Biochemist: The target is a heme-binding protein from Rhodobacterales: MQFEIAKALGEAALSQADQHQLPPLAIVILDAGGLIKFAATQDGAGSLRHPIALAKANAAIGMGMSTRQLYALFEQGVLPDRFATSISTVSTQGFAPQPGGELTRKAGVTLGSIGISGASSDQDEAVAIESLRNLGLAS

The starting nanobody, numbered sequentially like the target, is: EVQLVESGGGLVQPGGSLRLSCAASGGTFDTNNAGWFRQAPGKEREFVAAIFWGIGYRAYADSVKGRFTISADNSKNTAYLQMNSLKPEDTAVYYCAKFGSEYPFDWGQGTLVTVSS

The two are predicted to dock like this:
Amino acid sequence: MQFEIAKALGEAALSQADQHQLPPLAIVILDAGGLIKFAATQDGAGSLRHPIALAKANAAIGMGMSTRQLYALFEQGVLPDRFATSISTVSTQGFAPQPGGELTRKAGVTLGSIGISGASSDQDEAVAIESLRNLGLAS
Amino acid sequence: EVQLVESGGGLVQPGGSLRLSCAASGGTFDTNNAGWFRQAPGKEREFVAAIFWGIGYRAYADSVKGRFTISADNSKNTAYLQMNSLKPEDTAVYYCAKFGSEYPFDWGQGTLVTVSS
Repeated sequence: MQFEIAKALGEAALSQADQHQLPPLAIVILDAGGLIKFAATQDGAGSLRHPIALAKANAAIGMGMSTRQLYALFEQGVLPDRFATSISTVSTQGFAPQPGGELTRKAGVTLGSIGISGASSDQDEAVAIESLRNLGLAS
Repeated sequence: EVQLVESGGGLVQPGGSLRLSCAASGGTFDTNNAGWFRQAPGKEREFVAAIFWGIGYRAYADSVKGRFTISADNSKNTAYLQMNSLKPEDTAVYYCAKFGSEYPFDWGQGTLVTVSS
């Protein structure tokens, strides 16, 4: 993930949030190695929005899937709850298997991830997906 | 788009073995996260096995532990389910799913496994 791509994606997500009049969001974009390339927190967001956005982005890149798909794996009993708590104990970036974390992909190559927190998980996910599509970074 | 094709099903006697394959085509992936599910007549689809290749993690339903083994060959974009010591209770249509694509799960069309004398 190059910085200029991460910046454009973060700005697209902020624009989507404004267009849909969402509550204040936190946005975190990671590269393929899990390093933060872009982070933003809108005015009025609570103190947990950034940590949750980071944890969603980390879960997506670490597991190689959207956090929606990851959430379904926990619901179906494929992954036990202790799997998430074990990762959360050892990961400094957290692990949040809740919708709103998405892979950034171009031509089938994963460049990194985006995590969003601040609205409902469905709305966080919609912002991520639409922003990725607008930049040609959807899977 | 990604298309999944299961193969390797058939009729087998109790105690026998089969190997199922799940090939992906029509798309590009950089992850190898796959699973197998099954559906017996009149039952809901149930989890069988999953592989998360990038983190070295494999999961199995309790009913198949020690008998089934999931694996993947990334060079062929294919996941496998080795089924040993088959029982009549294993009779079902077996579906593969690939993870790491868009939600919901990408499902194949299934392959029938019948375990009967």

Structural biologist: All structures and binding changes here are computed predictions, not measurements.

Biochemist: What does Ala59Asp/Ser101Thr/Phe105Gly do?

Structural biologist: We expect a much weaker binder, with no reliable pose, so the start remains the reference. The binder's Phe105, in CDR3, lies against a helical target patch of Gln69, Ala72, Leu73 and Gln76. Glycine removes that cover, and Asp59 may put a charge near the target's Val78, though neither can be blamed alone.

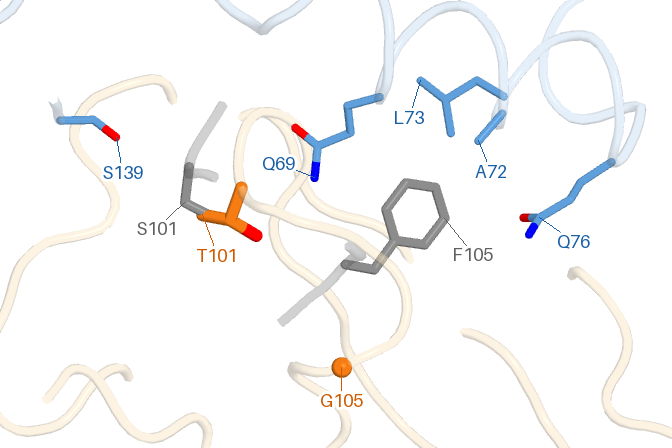
Ser101Thr and Phe105Gly overlaid on the earlier pose near target Gln69, Leu73 and Gln76, with old side chains gray, new ones orange and target residues blue. The close-ups each come from a single predicted structure, whose polar contacts are dashed; the text goes by what most predictions agree on, which may be fewer bonds.

Biochemist: And Asn32Val/Pro104Leu?

Structural biologist: This is expected to be a stronger binder and becomes the reference. Position 32 has no lasting contact either way. Leucine at 104 reaches the target's Gln69, Ala72 and Leu73, which proline does not, and that nonpolar cover probably helps. The binder's Ser101 backbone also gains a hydrogen bond to Gln69, while its Tyr103 and Phe105 give up some packing.

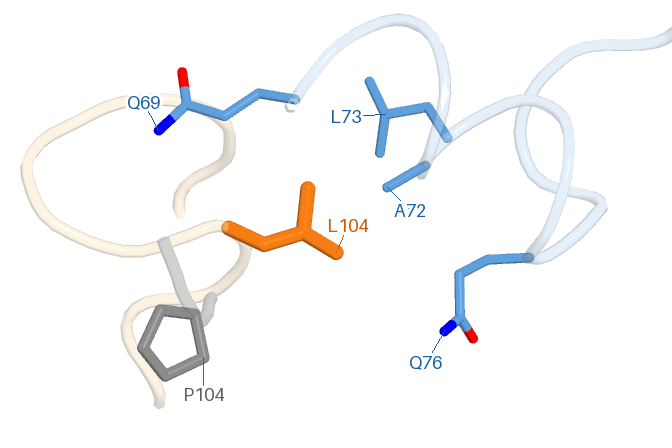
Pro104Leu by target Gln69, Ala72 and Leu73, with the old binder overlaid on the new pose.

Biochemist: What about Thr28Gln/Leu104Phe?

Structural biologist: A weaker binder is predicted, so the reference stays. In CDR1, Gln28 loses threonine's packing against the target's Arg105. Phe104 gives up leucine's fit on the helix, and its backbone replaces Ser101's in bonding to target Gln69. Either packing loss could matter.

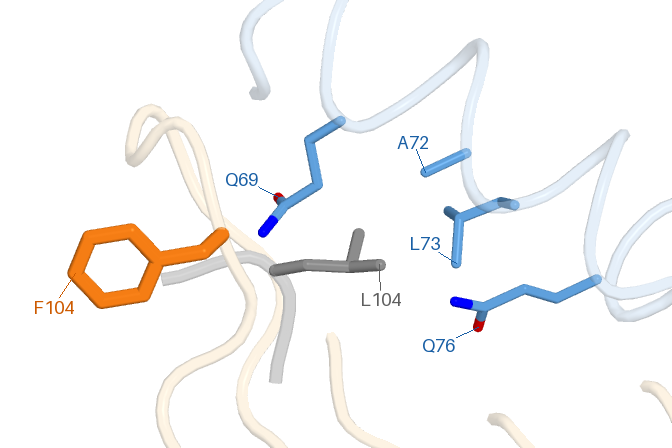
Leu104Phe beside target Gln69, Ala72 and Leu73.

Biochemist: Suppose the side chains shrink, with Thr28Ser/Asn33Ser/Leu104Ala?

Structural biologist: That is expected to be a weaker binder, and we leave it. Ser28 lets go of the target, Ser33 loses asparagine's hydrogen bond to the target's Met63 backbone, and Ala104 only grazes Gln69. The shorter side chains seem to lack reach.

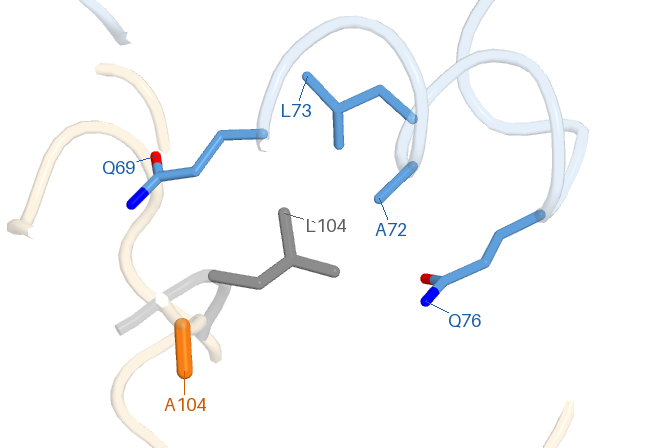
Leu104Ala facing target Gln69, Ala72 and Leu73.

Biochemist: How does Phe52Leu/Tyr57Asp fare?

Structural biologist: The prediction is a far weaker binder with no dependable pose, so both swaps are dropped. In the reference, these CDR2 rings cover a greasy target surface: Phe52 meets Met63, Met65, Leu73, Val78 and Leu79, and Tyr57 meets Leu79 and Phe83. Leucine offers less area, and aspartate is costly to bury, which plausibly explains it.

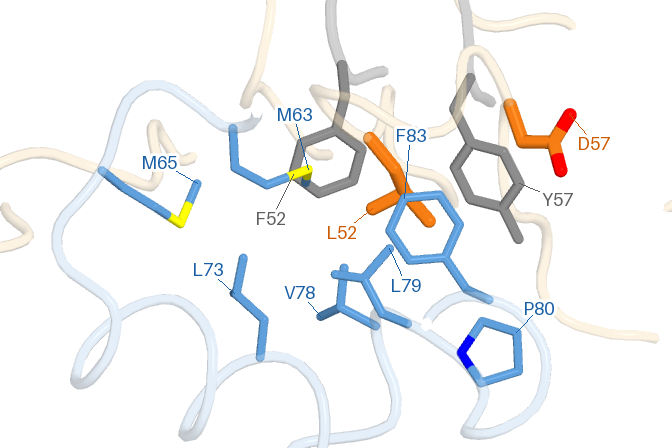
Phe52Leu and Tyr57Asp overlaid on the earlier pose near target Met63, Leu79 and Phe83.

Biochemist: And Ile55Asn/Phe99Leu?

Structural biologist: Here we expect a much weaker binder that cannot be placed with confidence, and the reference holds. The binder's Ile55 rests on target Met63 and Phe83, and its Phe99 on Leu73 and Val78. A polar amide probably suits that surface poorly, but leucine's share is unknown.

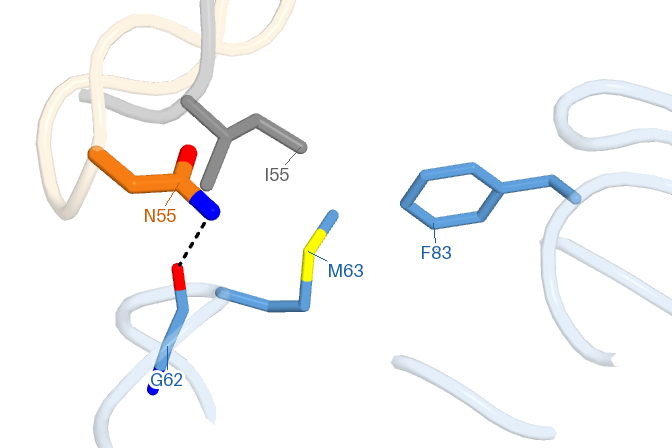
Ile55Asn near target Met63 and Phe83.

Biochemist: What happens with Ile55Val/Glu102Arg?

Structural biologist: The pair gives a stronger predicted binder, our new reference. Valine keeps the nonpolar contact with target Met63 and Phe83, and the binder's Tyr57 adds Pro80. Position 102 reverses charge but still only brushes the target's Gln69, so the contacts explain little of the gain.

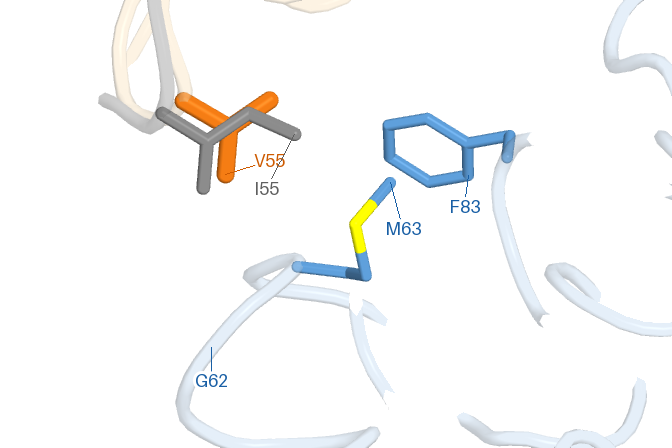
Ile55Val next to target Met63 and Phe83.

Biochemist: Then Asn33Gly/Tyr103Arg?

Structural biologist: Expect a weaker binder, so neither is kept. Glycine forfeits Asn33's hydrogen bond to the target's Met63 backbone and its packing on Met65, while position 103 loses a backbone bond to Gln69. The binder shifts, and its Asp30 parts from target Arg105 and Thr110. Asn33 may help hold it in register.

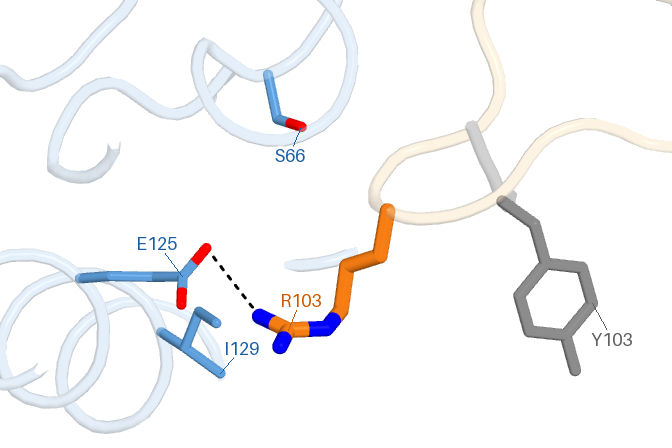
Tyr103Arg with target Ser66, Glu125 and Ile129, the old binder overlaid on the new pose.

Biochemist: What of Val55Ala/Leu104Phe/Phe105Ile?

Structural biologist: It should be about as strong a binder, by prediction, and the reference stays. Ala55 keeps target Met63 but loses Phe83, and Phe104 and Ile105 only skim the helix. The binder's Arg102 picks up target Ile129, but the contacts don't really explain why those losses cost so little.

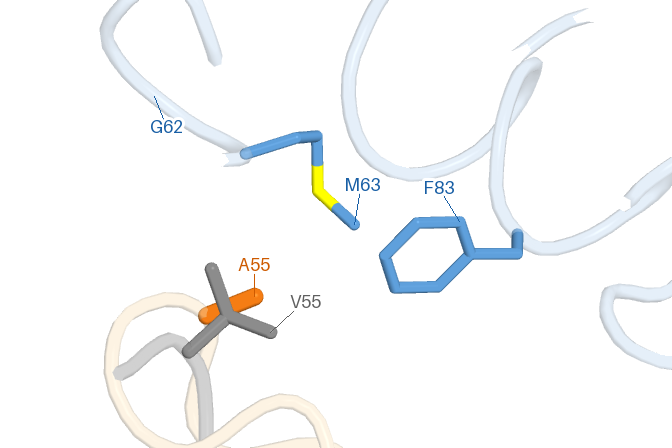
Val55Ala beside target Met63 and Phe83.

Biochemist: And Phe99Ile/Gly100Ser/Tyr103Arg?

Structural biologist: A weaker binder is expected, so we pass it over. Ile99 keeps target Leu73 and trades Val78 for Met65 and Gln69, while Ser100 makes only glancing contact. The binder's Ser101 backbone switches from target Gln69 to Ser66, and its Asp30 loses Arg105 and Thr110. A rearranged CDR3 may be responsible.

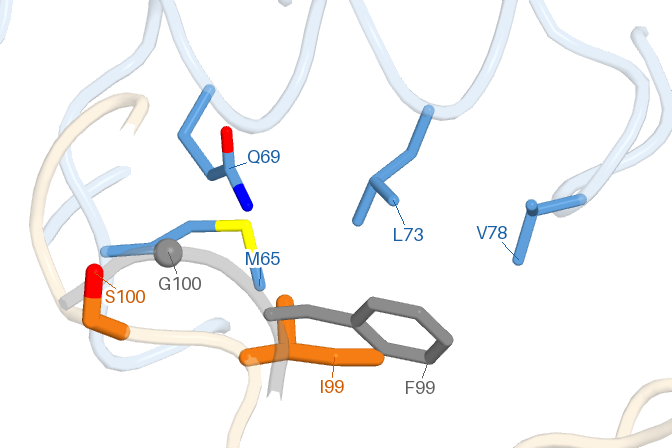
Phe99Ile and Gly100Ser near target Met65, Gln69, Leu73 and Val78.

Biochemist: How about Phe29Ser/Asp30Glu/Phe105Tyr?

Structural biologist: This one is predicted to be a stronger binder and takes over as the reference. Tyr105 preserves the ring's packing on target Leu73 and Gln76 and adds a hydrogen bond to Gln76, a plausible contributor. Glu30 bonds to the target's Thr110, including its backbone, but lacks aspartate's salt bridge to Arg105. Position 29 stays clear of the interface.

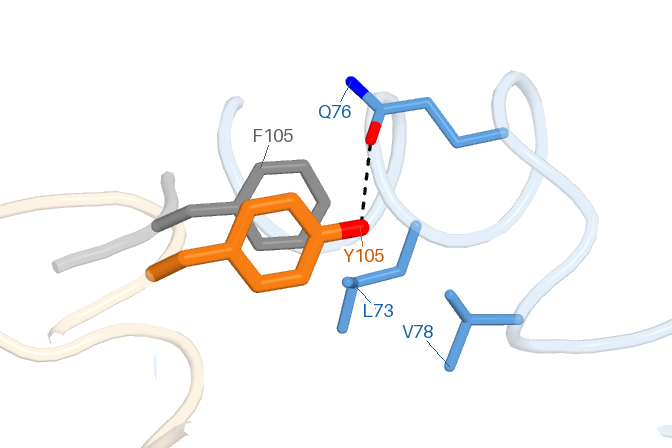
Phe105Tyr alongside target Leu73, Gln76 and Val78.

Biochemist: And Phe99Met/Ser101Gln/Tyr103Arg?

Structural biologist: Together they yield a stronger expected binder, which becomes the reference. Met99 keeps target Leu73 but not Val78, Gln101 retains the backbone bond to Gln69, and Arg103 hardly engages, like the tyrosine before it. The contacts leave the gain unexplained. Tyr103Arg also appears in earlier losing steps, so accompanying swaps seem to matter.

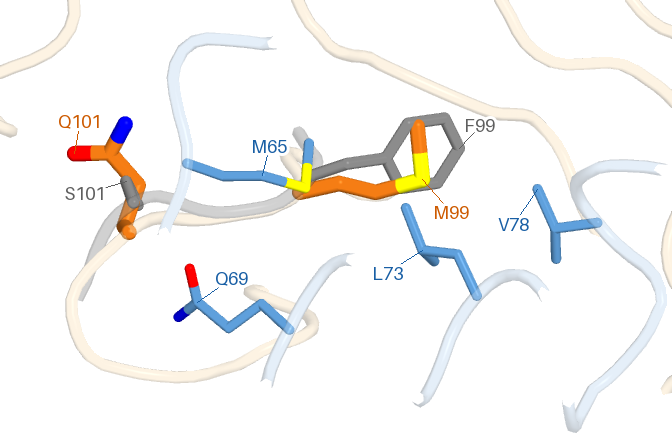
Phe99Met and Ser101Gln near target Gln69, Leu73 and Val78.

Biochemist: What comes of Gly54Leu/Gly100Ser/Gln101Ser?

Structural biologist: A far weaker binder is predicted, and the reference stands. Leu54 gains contact with the target's Gly62, but position 101 loses its backbone bond to Gln69, and the binder's Thr28 releases target Arg105. Serine at 101 makes that bond in earlier designs, so I suspect the glycine replacements.

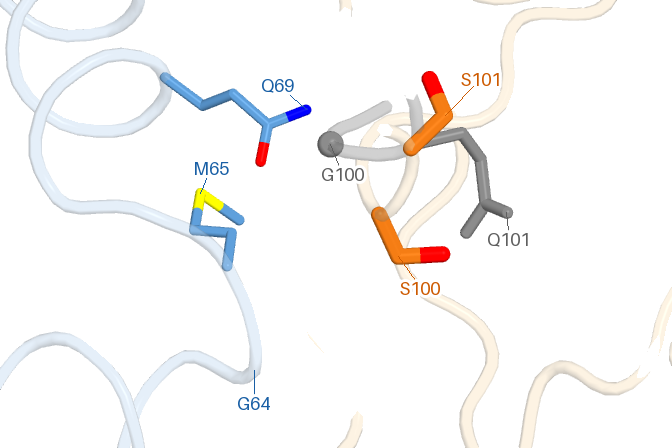
Gln101Ser and Gly100Ser by target Gly64, Met65 and Gln69.

Biochemist: And Ala34Met/Gly100Ser?

Structural biologist: Again we expect a much weaker binder and keep the reference. Position 34 makes no stable target contact before or after. Ser100 drifts from target Gly64 and Met65, and the binder's Gln101 loses its bond to Gln69. New CDR3 contacts with target Leu103 and Ala138 apparently don't compensate.

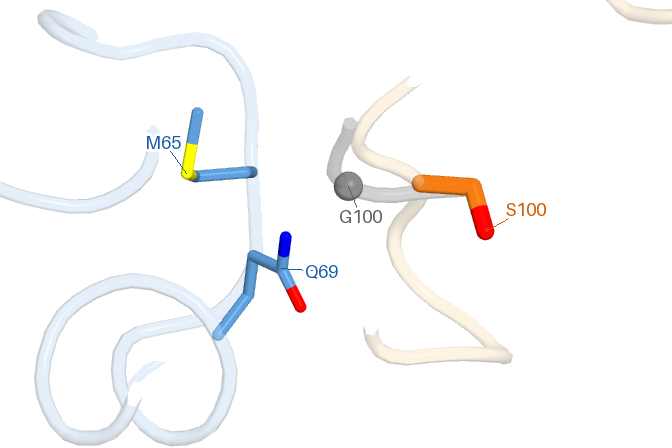
Gly100Ser next to target Met65 and Gln69.

Biochemist: What about Gly54Leu/Gly100Ser?

Structural biologist: This too is expected to be a much weaker binder and is set aside. Leu54 merely skirts the target loop around Met63. The backbone bond to target Gln69 moves from the binder's Gln101 to Leu104, and its Tyr105 stops packing on Gln76. Every Gly100Ser variant loses position 101's bond to Gln69, suggesting that glycine permits the loop shape needed, though that swap never appears alone.

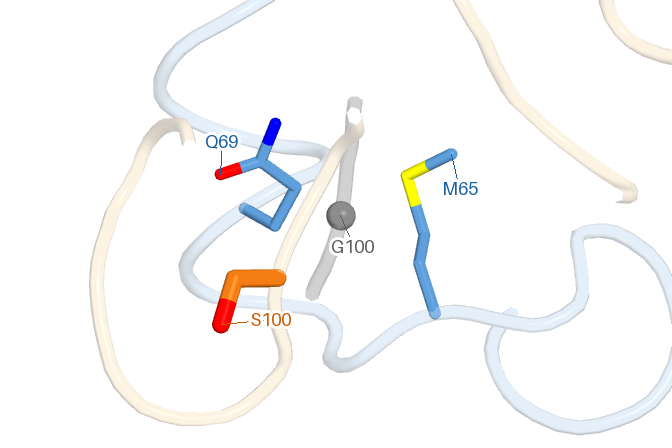
Gly100Ser facing target Met65 and Gln69.

Biochemist: And Tyr57Met/Leu104Phe?

Structural biologist: The predicted result is a far weaker binder with no trustworthy pose, so the reference is unchanged. The swaps remove Tyr57's ring from target Leu79, Pro80 and Phe83, and Leu104 from the helix. Phe104 allows a pose in earlier steps, whereas neither replacement of Tyr57 does, which points toward the lost ring.

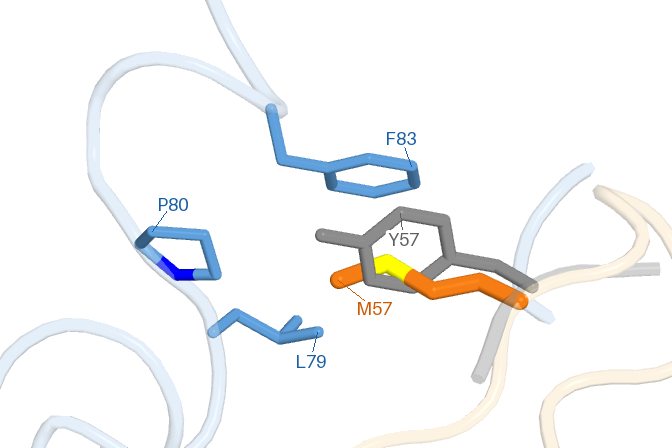
Tyr57Met near target Leu79, Pro80 and Phe83.

Biochemist: What does Gln101His/Tyr105Phe give?

Structural biologist: A weaker binder is expected, and we retain the reference. His101 keeps the backbone bond to target Gln69. Phe105 still lies on Leu73 and Gln76 but has no hydroxyl to bond with Gln76. That fits a useful role for tyrosine, although the binder's Thr28 also loses target Arg105.

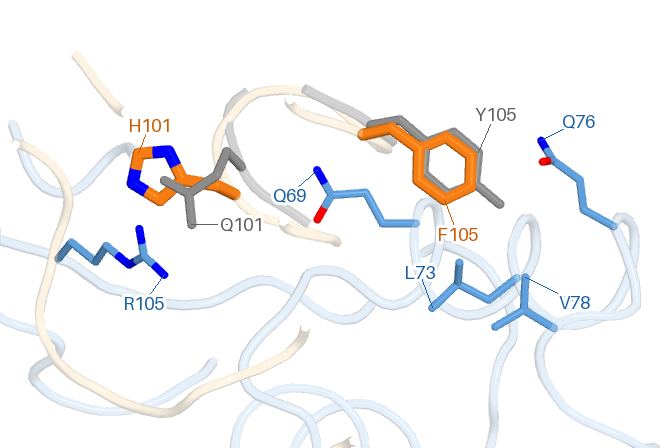
Tyr105Phe and Gln101His with target Gln69, Leu73, Gln76 and Arg105.

Biochemist: Which design is best overall?

Structural biologist: The reference carrying Phe29Ser/Asp30Glu/Asn32Val/Ile55Val/Phe99Met/Ser101Gln/Glu102Arg/Tyr103Arg/Pro104Leu/Phe105Tyr. It has a confidently modelled interface and is expected to be a much stronger binder than the start. Its sequence is: EVQLVESGGGLVQPGGSLRLSCAASGGTSETVNAGWFRQAPGKEREFVAAIFWGVGYRAYADSVKGRFTISADNSKNTAYLQMNSLKPEDTAVYYCAKMGQRRLYDWGQGTLVTVSS

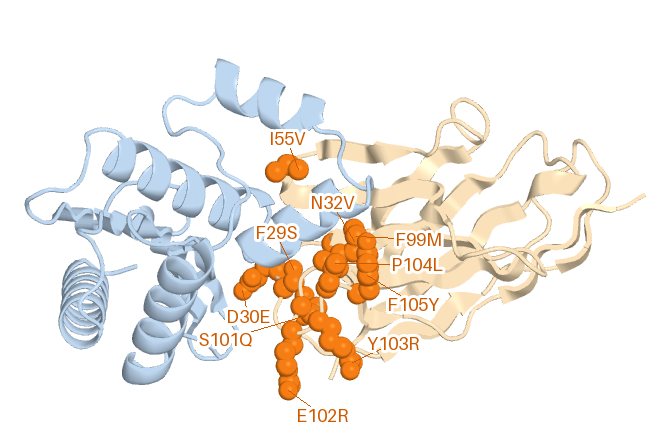
The whole final complex, target pale blue and binder pale orange, with side chains that differ from the start as orange spheres.

Biochemist: So what does this target want from a binder?

Structural biologist: The predictions favor nonpolar cover for the target surface running from Met63 and Met65 to Leu73, Val78, Leu79 and Phe83. On the binder, that means aromatic rings at 47, 52 and 57, a compact hydrophobic residue such as valine at 55, and methionine or phenylalanine at 99. Against the target helix from Gln69 to Gln76, they favor leucine at 104 and tyrosine at 105, with Gly100 probably letting the backbone at 101 bond to Gln69. In CDR1, Thr28, Glu30 and Asn33 supply hydrogen bonds to the target's Arg105, Thr110 and Met63.

They disfavor designs with charged or small polar residues on the greasy surface, replacements of Tyr57 or Gly100, shortening of Asn33, or glycine at 105. Because swaps always come in groups, each single-position preference remains an inference.